# A nanobody against the oxidoreductase YlbE

The target was the bacterial oxidoreductase YlbE, possibly a single domain of it.

Target sequence: MYLASSELDWVILRPGTLVDSQGSGKVSAGLAIAYGEIPRDDVAAVLAALVERPGISRQIIELTQGATPIDLALSTLIPR

The binder was a nanobody, numbered here sequentially along its chain rather than by an antibody scheme.

Starting sequence: QVQLVESGGGLVQAGGTLKLSCAASGSIFSSQTMAWYRQAPGKQRELVASIKKGDSANYADSVKGRFTISKDNAENTLYLRMNSLKPEDTAVYYCKATKIEFFIQLRYWGQGTQVTVSS

The predicted pose of the binder on its target:
């Protein structure tokens, strides 16, 4: 009933303009967010955090710098 | 095409030992993270143990000290050795591999193997 083993399980990030500034650990994430920049280090941190969040599946996540800590931002994307 | 296949589940007495295997293709086995998850009836799927490409292992608190995750790179096989099994370990155990290419994360799941621990 709760098996995902036979289905393709993917997540796609669509980051905004990548910059080399220091990562903040805070983002704006969702399906339709304002355009913006994001440090490469914050994109990498989001990719790493997604590994441990199988509940976020078959989604396109738009990502820019923002005010929300990465773990909190991803927690709001988990479908029920 | 079959990518991950679990085996080694079964019925065991409390206090017993099982060793689960997950056979993977070479390209899947070299993925950045491999892991075991489990799901008991009526519960959400939970992480049991993970092992990263650099062989760093992490364990759920409920299994720490009892379970060991390991890899055999020559056989492209992930293992979970489960000691001191408890009835609350009863679940379907799933093998997972995660591959990241650019901004895409692909996750590969096995079909699962049942582990039942009798009291």
């Amino acid at each position: 009933m709760y098996l995902a083993s036979s289905e393709l399980d993917w997540v796609i990030l669509r980051p905004g303009t990548l910059v080399d500034s220091q990562g903040s650990g805070k983002v704006s994430a969702g399906l339709a967010i304002a355009y913006g920049e994001i440090p490469r280090d914050d994109v990498a941190a989001v990719l790493a955090a997604l590994v441990e969040r199988p509940g976020i599946s078959r989604q396109i996540i738009e990502l820019t710098q923002g005010a929300t800590p990465i773990d909190l931002a991803l927690s709001t994307l988990i479908p029920r | 095409q079959v990518q991950l296949v679990e085996s080694g589940g079964g019925l065991v007495q409390a206090g017993g030992t099982l060793k689960l295997s997950c056979a993977a293709s070479g390209s899947i086995f070299s993925s950045q993270t491999m892991a075991w998850y489990r799901q008991a009836p009526g519960k959400q799927r939970e992480l049991v143990a993970s092992i990263k490409k650099g062989d760093s292992a992490n364990y759920a608190d409920s299994v720490k000290g009892r379970f060991t995750i390991s890899k055999d790179n020559a056989e492209n096989t992930l293992y979970l050795r489960m000691n001191s099994l408890k009835p609350e370990d009863t679940a379907v155990y799933y093998c997972k591999a995660t591959k990241i290419e650019f901004f895409i994360q692909l996750r590969y799941w096995g079909q699962g193997t049942q582990v039942t621990v009798s009291s």

The site on the target comprised a strand from Asp9 to Pro15, a helix bearing Val43, Leu47, Leu50, Val51 and Glu52, and the following loop, with Arg53, Pro54 and Ile56. The nanobody's CDR3 ran alongside the strand, pairing with its backbone. All structures, and all gains, losses and ties in binding, were computational estimates rather than measurements. Each step modified the running best, initially the starting design.

## 1. Position 58

With the running best as the baseline, Asn58 to Lys left predicted affinity about level. This CDR2 asparagine had made no steady contact, whereas lysine formed a salt bridge with the target's Glu52. Exposed ion pairs often gain little over hydration, which may explain the tie. The replacement was not kept.

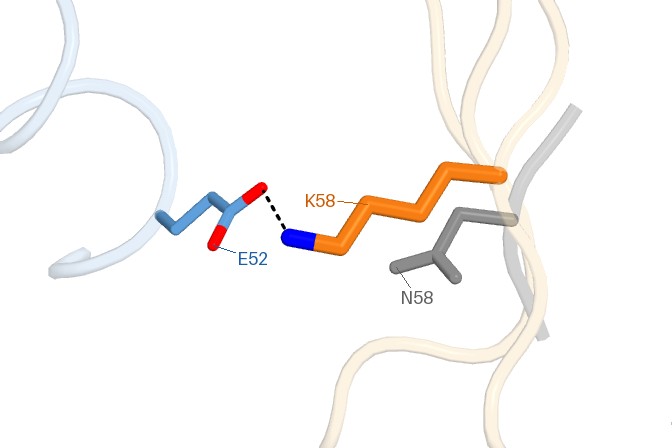
Asn58 to Lys beside the target's Glu52, with the old side chain gray, the new one orange and target residues blue. The close-ups each come from a single predicted structure, whose polar contacts are dashed; a bond that most other predictions lack is treated as absent in the text.

## 2. Positions 58, 103 and 106

Together, Asn58 to Lys, Phe103 to Val and Leu106 to Arg made for a better predicted binder. Lys58 again paired with the target's Glu52. In CDR3, Val103 kept the backbone hydrogen bond to the target's Leu13 and the packing against Leu13 and Pro15, but lost Val43. Leu106 had rested on the target's Trp10, while arginine only grazed Asp9 and Trp10. No single replacement could be credited, and all three entered the running best.

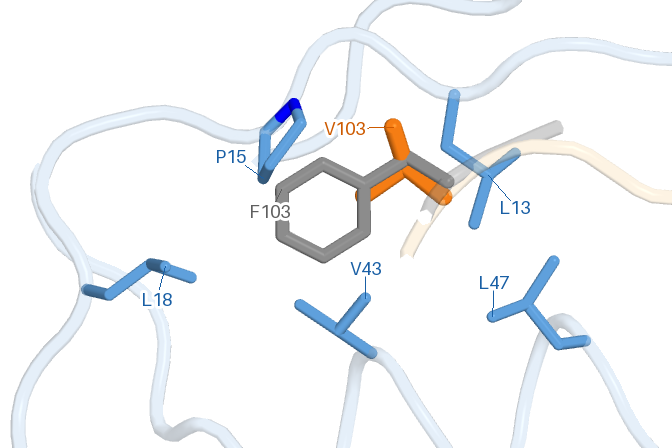
Phe103 to Val among the target's Leu13, Pro15 and Val43.

## 3. Positions 102, 104 and 107

Phe102 to Leu, Ile104 to Gly and Arg107 to Lys likely made the nanobody a far looser binder, and no reliable pose emerged. In CDR3, Phe102 had packed against the target's Leu18 and Ile104 against its Ile12. Arg107 had formed a salt bridge with the target's Asp9 and hydrogen bonds to the backbone of Leu50, Arg53 and Ile56. This step alone could not apportion the loss, and the set was discarded.

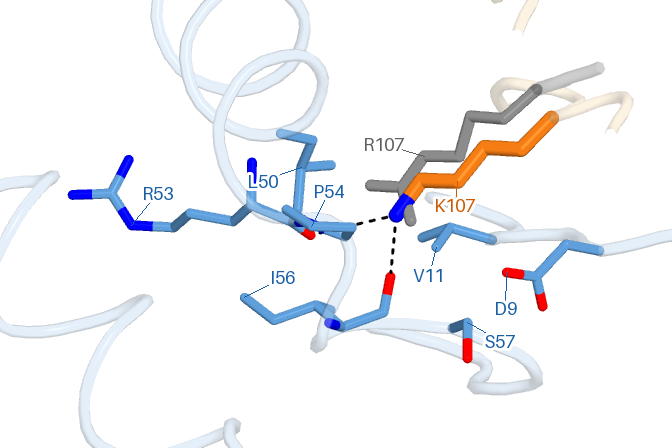
Arg107 to Lys near the target's Asp9, Leu50, Arg53 and Ile56.

## 4. Position 107

Set against the running best, the Arg107 to His variant showed far inferior predicted binding and had no dependable pose. Histidine is shorter and mostly uncharged, so it probably could neither pair with the target's Asp9 nor reach the backbone where the helix turns into the loop. Arginine stayed.

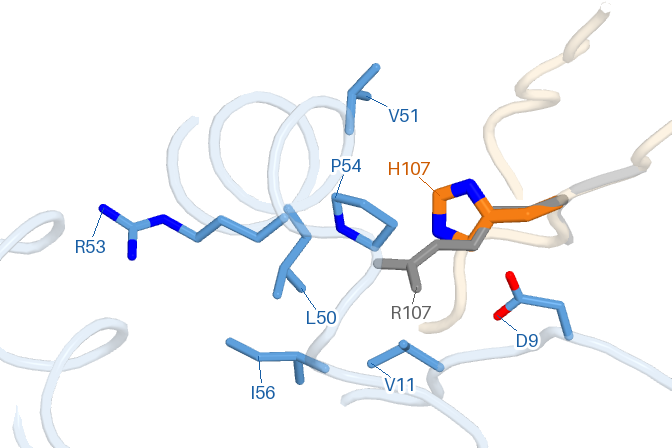
Arg107 to His, laid onto the earlier pose, near the target's Asp9, Leu50 and Arg53.

## 5. Position 104

Ile104 to Val had essentially no effect on predicted binding. Valine packed against the target's Ile12 just as isoleucine had. Both are nonpolar, β-branched and suited to a strand, and the extra carbon apparently added little. The running best kept isoleucine.

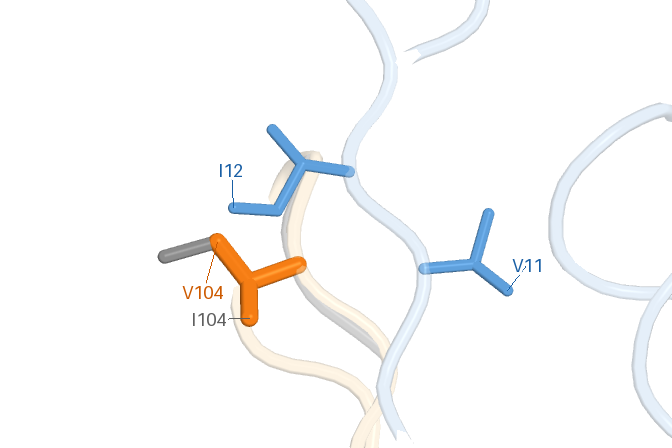
Ile104 to Val beside the target's Val11 and Ile12.

## 6. Position 107

For Arg107 to Ser, the computed verdict was strongly unfavorable, and the complex could not be modelled with confidence. Serine can donate a hydrogen bond, but it lacks the charge and length with which arginine linked the target's Asp9 to the loop. It was rejected.

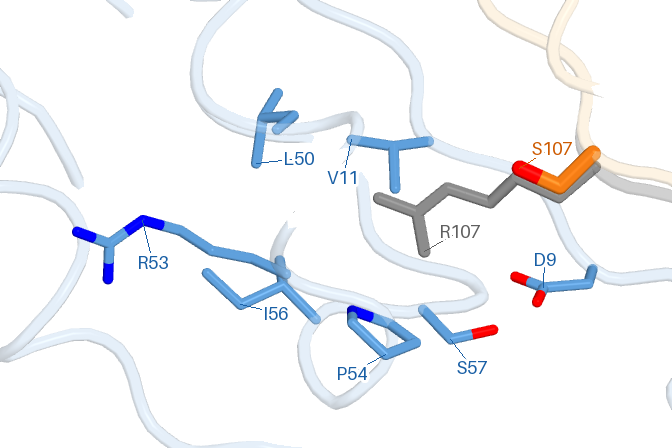
Arg107 to Ser, laid onto the earlier pose, near the target's Asp9, Leu50 and Ile56.

## 7. Positions 98, 102 and 106

Relative to the running best, Thr98 to Ile, Phe102 to Tyr and Arg106 to Leu sharply lowered predicted affinity, leaving no trustworthy pose. In CDR3, Thr98 had lain against the target's Val51 and Phe102 against its Leu18, while Arg106 made only glancing contact. Added bulk at 98, the hydroxyl at 102 or the lost charge at 106 might have mattered, but their effects could not be separated. None was kept.

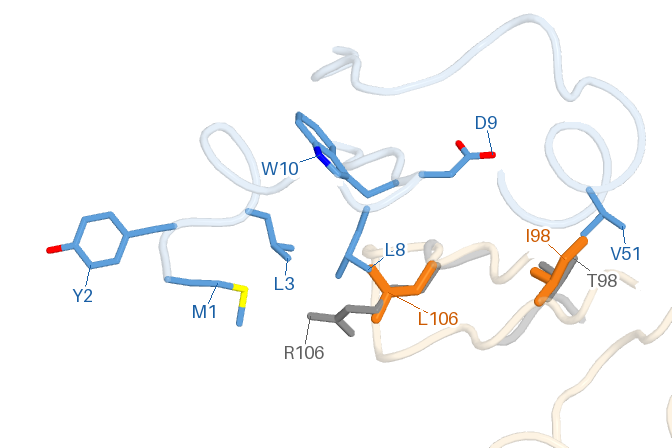
Arg106 to Leu and Thr98 to Ile, with the target's Asp9, Trp10 and Val51.

## 8. Position 107

Arg107 to Lys, now on its own, made for a much worse predicted binder with no secure pose, enough to account for the loss in step 3. Positive charge was evidently insufficient. Arginine's flat guanidinium group donates hydrogen bonds across a broad span, which lysine's compact ammonium group probably could not reproduce. Arginine was retained.

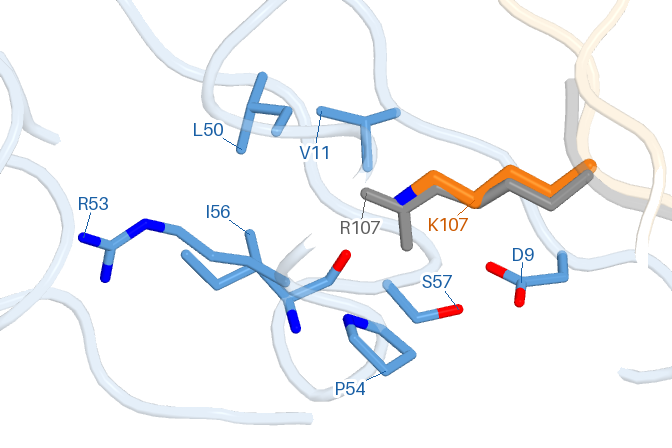
Arg107 to Lys, laid onto the earlier pose, near the target's Asp9, Leu50, Arg53 and Ile56.

## 9. Position 107

Arg107 to Asn likely made the nanobody far looser than the running best, and its placement was uncertain. The amide offers hydrogen-bond donors, but it is neutral and presumably too short to serve both the target's Asp9 and the loop backbone. It was dropped.

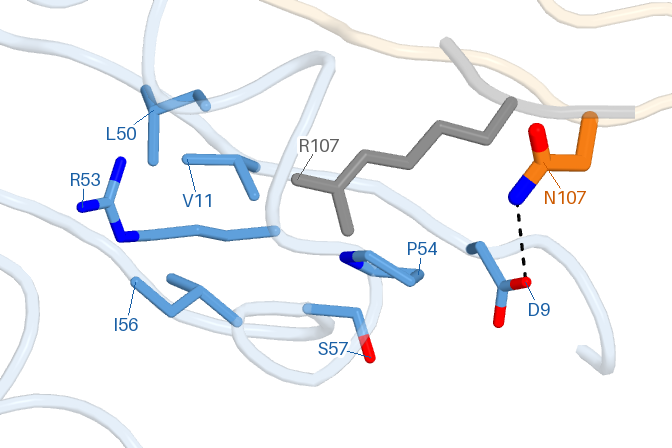
Arg107 to Asn near the target's Asp9, Arg53 and Ile56.

## 10. Position 105

The Gln105 to Leu variant proved superior to the running best in predicted binding. Leucine gave up glutamine's hydrogen bond to the backbone of the target's Leu47, but kept the backbone pairing with Val11 and the packing against Leu50 and Val51. The binder's Arg107 also gained contact with the target's Pro54. This nonpolar patch probably favored a hydrocarbon over an amide that is costly to strip of water. The variant became the running best.

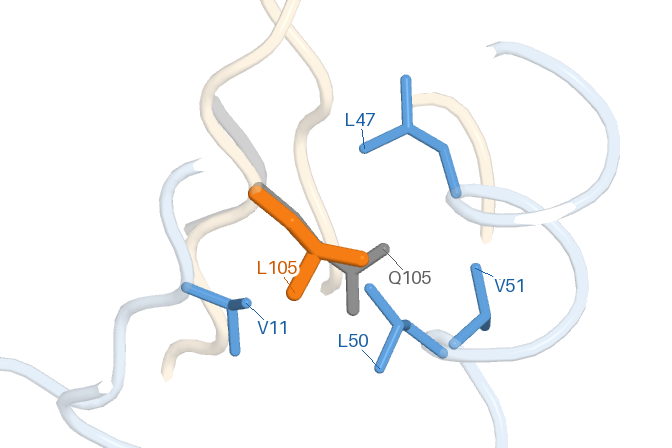
Gln105 to Leu among the target's Val11, Leu47, Leu50 and Val51.

## 11. Positions 50, 105 and 107

Ser50 to Gly, Leu105 to Asp and Arg107 to Pro greatly weakened predicted binding, and no credible pose remained. The binder's Ser50, in CDR2, had hydrogen-bonded to the target's Glu52, which a glycine side chain cannot do. Aspartate would bring charge to a nonpolar patch, and proline lacks both the guanidinium group and a backbone NH for strand pairing. Any of these could have contributed, and all were discarded.

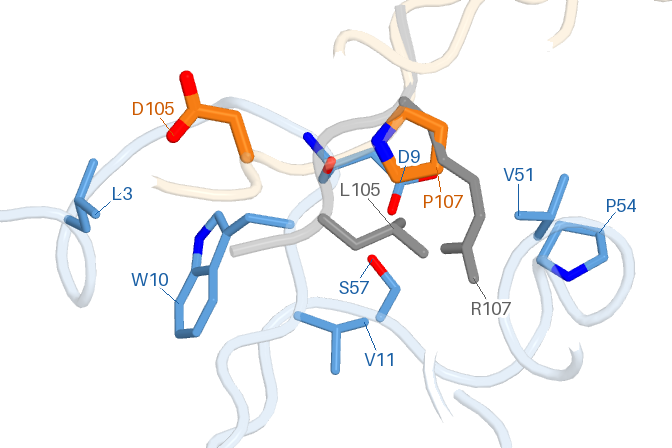
Arg107 to Pro and Leu105 to Asp, laid onto the earlier pose, with the target's Asp9, Val11 and Val51.

## 12. Position 103

On Val103 to Phe, the computed verdict was neutral. The restored ring regained contact with the target's Val43 and kept Leu13 and Pro15. The extra reach apparently brought no net benefit, which also suggested that valine had not driven the gain in step 2. The running best kept valine.

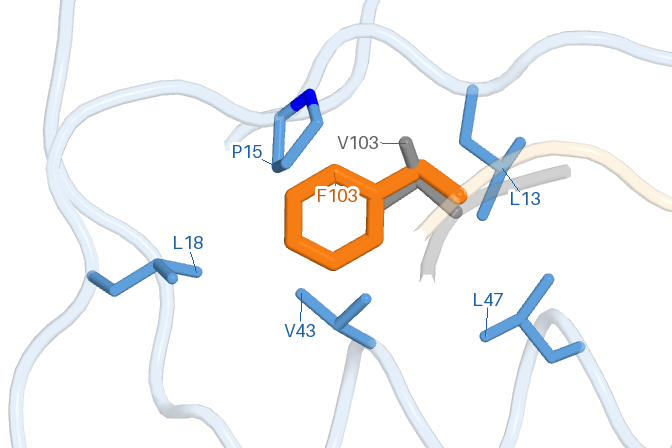
Val103 to Phe among the target's Leu13, Pro15 and Val43.

## 13. Position 102

Phe102 to Ala held predicted affinity near the baseline of the running best. Packing against the target's Leu18 disappeared, and alanine merely brushed Leu47. The aromatic contact therefore seemed dispensable, although the replacement was not adopted.

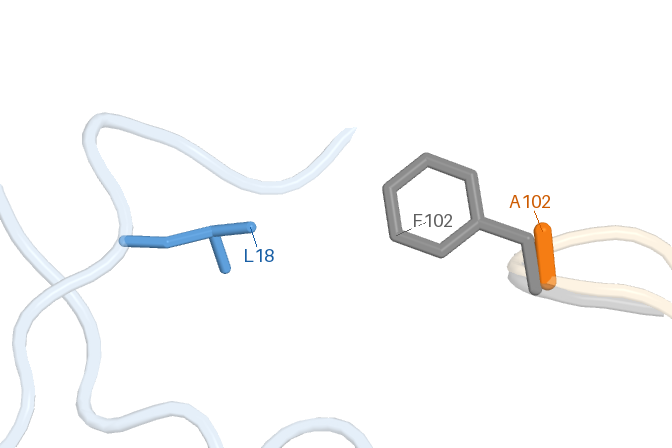
Phe102 to Ala beside the target's Leu18.

## 14. Position 103

Val103 to Ala made for a worse predicted binder. Alanine preserved the backbone bond and packing with the target's Leu13 but no longer reached Pro15. Valine and phenylalanine had both covered that proline, so the position appeared to need enough nonpolar bulk to do so. Valine stayed.

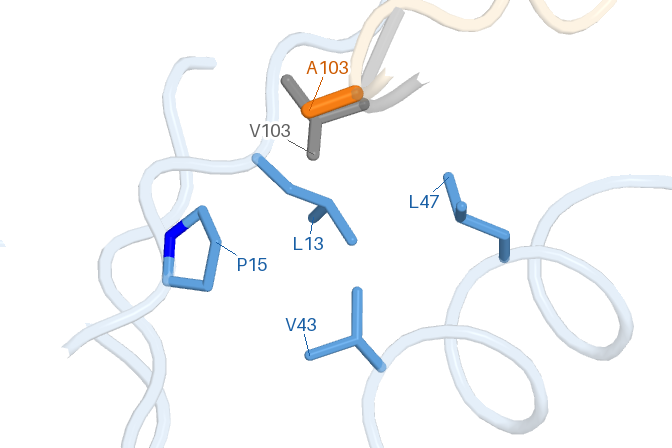
Val103 to Ala near the target's Leu13 and Pro15.

## 15. Position 107

Arg107 to Tyr likely made the binder much looser, with no well-defined pose. Tyrosine is long and flat, but its neutral hydroxyl could hardly replace the salt bridge to the target's Asp9 and the bonds to the loop backbone. It was rejected.

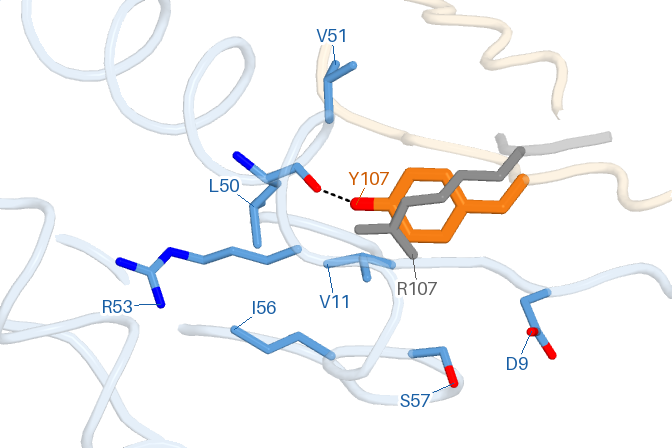
Arg107 to Tyr near the target's Asp9, Leu50, Arg53 and Ile56.

## 16. Position 107

Compared with the running best, the Arg107 to Leu variant was far inferior in predicted binding and could not be placed reliably. Leucine might mimic arginine's packing against the target's Pro54, but its side chain would leave the nearby polar groups without a partner. Arginine remained.

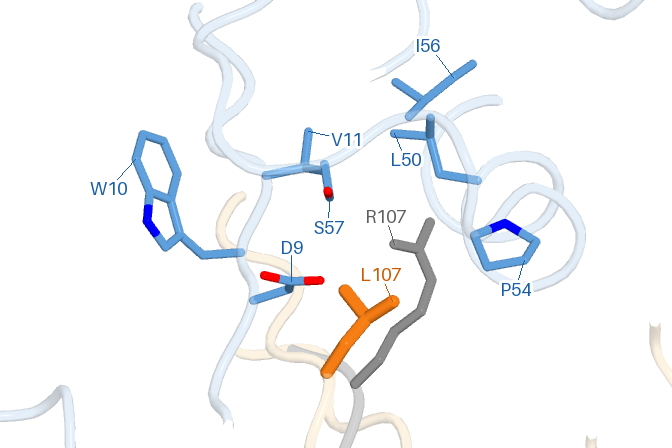
Arg107 to Leu near the target's Asp9, Leu50 and Pro54.

## 17. Position 107

Arg107 to Gly severely weakened predicted binding. Here a pose survived, in which glycine kept only the backbone hydrogen bond to the target's Asp9. The binder's Lys96 lost its bond to the backbone of the target's Val51, while the binder's Ile100 gained packing against that valine. Strand pairing apparently could not make up for the missing side chain, and glycine was not kept.

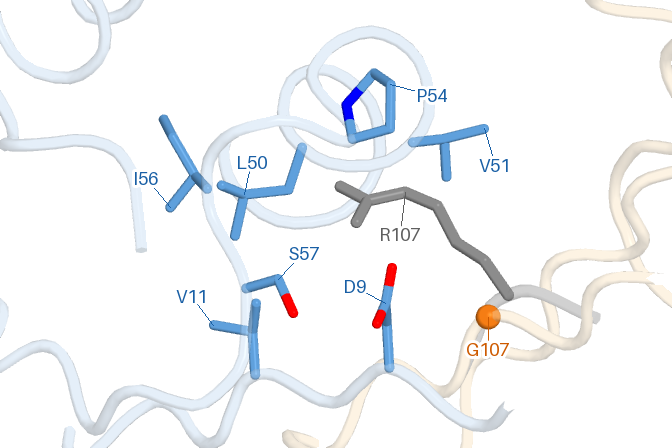
Arg107 to Gly near the target's Asp9, Leu50, Pro54 and Ile56.

## 18. Positions 50, 102 and 105

For Ser50 to Gln, Phe102 to Leu and Leu105 to Tyr, the computed verdict was strongly unfavorable, without a convincing pose. Tyrosine may have crowded the target's Leu50 and Val51, or glutamine may have disrupted serine's bond to its Glu52. Position 102 was a less likely cause, having tolerated alanine, but nothing was isolated. The set was discarded.

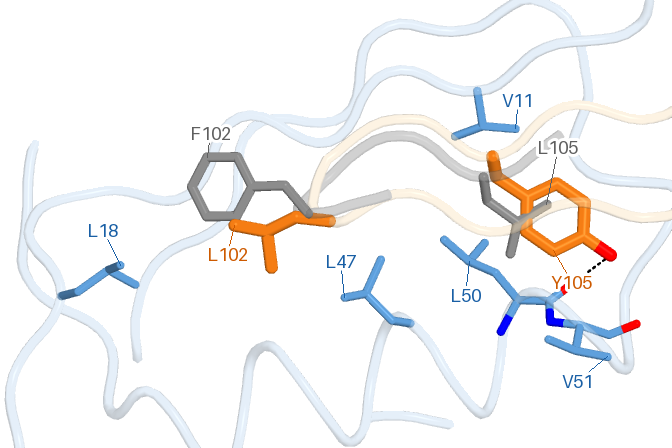
Leu105 to Tyr and Phe102 to Leu, with the target's Leu18, Leu47, Leu50 and Val51.

## 19. Position 33

Taking the running best as the baseline, Thr33 to Asp raised predicted affinity. This CDR1 threonine had packed against the target's Val51, which aspartate scarcely touched. No new interaction appeared, so the contacts did not explain the gain. The replacement was carried forward.

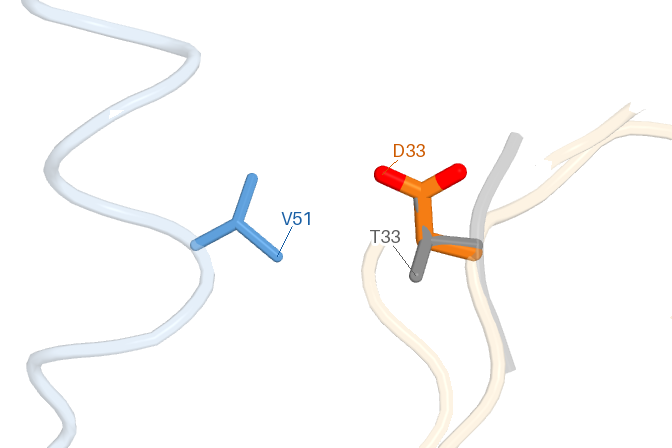
Thr33 to Asp beside the target's Val51.

## What the predictions favored

The best design overall came from step 19 and carried Asp33, Lys58, Val103, Leu105 and Arg106. Its predicted binding was far better than that of the starting design, and its modelled interface was moderately confident.

Final sequence: QVQLVESGGGLVQAGGTLKLSCAASGSIFSSQDMAWYRQAPGKQRELVASIKKGDSAKYADSVKGRFTISKDNAENTLYLRMNSLKPEDTAVYYCKATKIEFVILRRYWGQGTQVTVSS

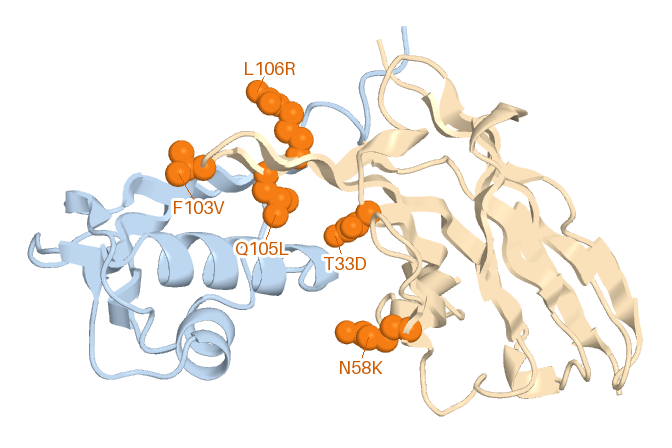
The final complex, with the target pale blue, the binder pale orange and side chains that differ from the start as orange spheres.

The predictions favored a CDR3 paired with the target's strand through binder positions 103, 105 and 107. Position 107 needed arginine, joining the target's Asp9 to the backbone of Leu50, Arg53 and Ile56. Position 105 preferred leucine to glutamine against the target's Leu50 and Val51, and position 103 needed a nonpolar side chain large enough to reach its Pro15.

Elsewhere the binder had more latitude. Position 104 accepted isoleucine or valine, and position 102 did without its ring. Aspartate was favored at 33 for unclear reasons, while Lys58 and Arg106 gained only as part of a group. The framework's Tyr37 and Trp109 rested on the target's Pro54 but were never varied.

The predictions argued against any tested substitute for Arg107, even lysine, and against alanine at 103. They also advised caution with aspartate or tyrosine at 105 and with replacements at 50 or 98, although these were tried only in combinations.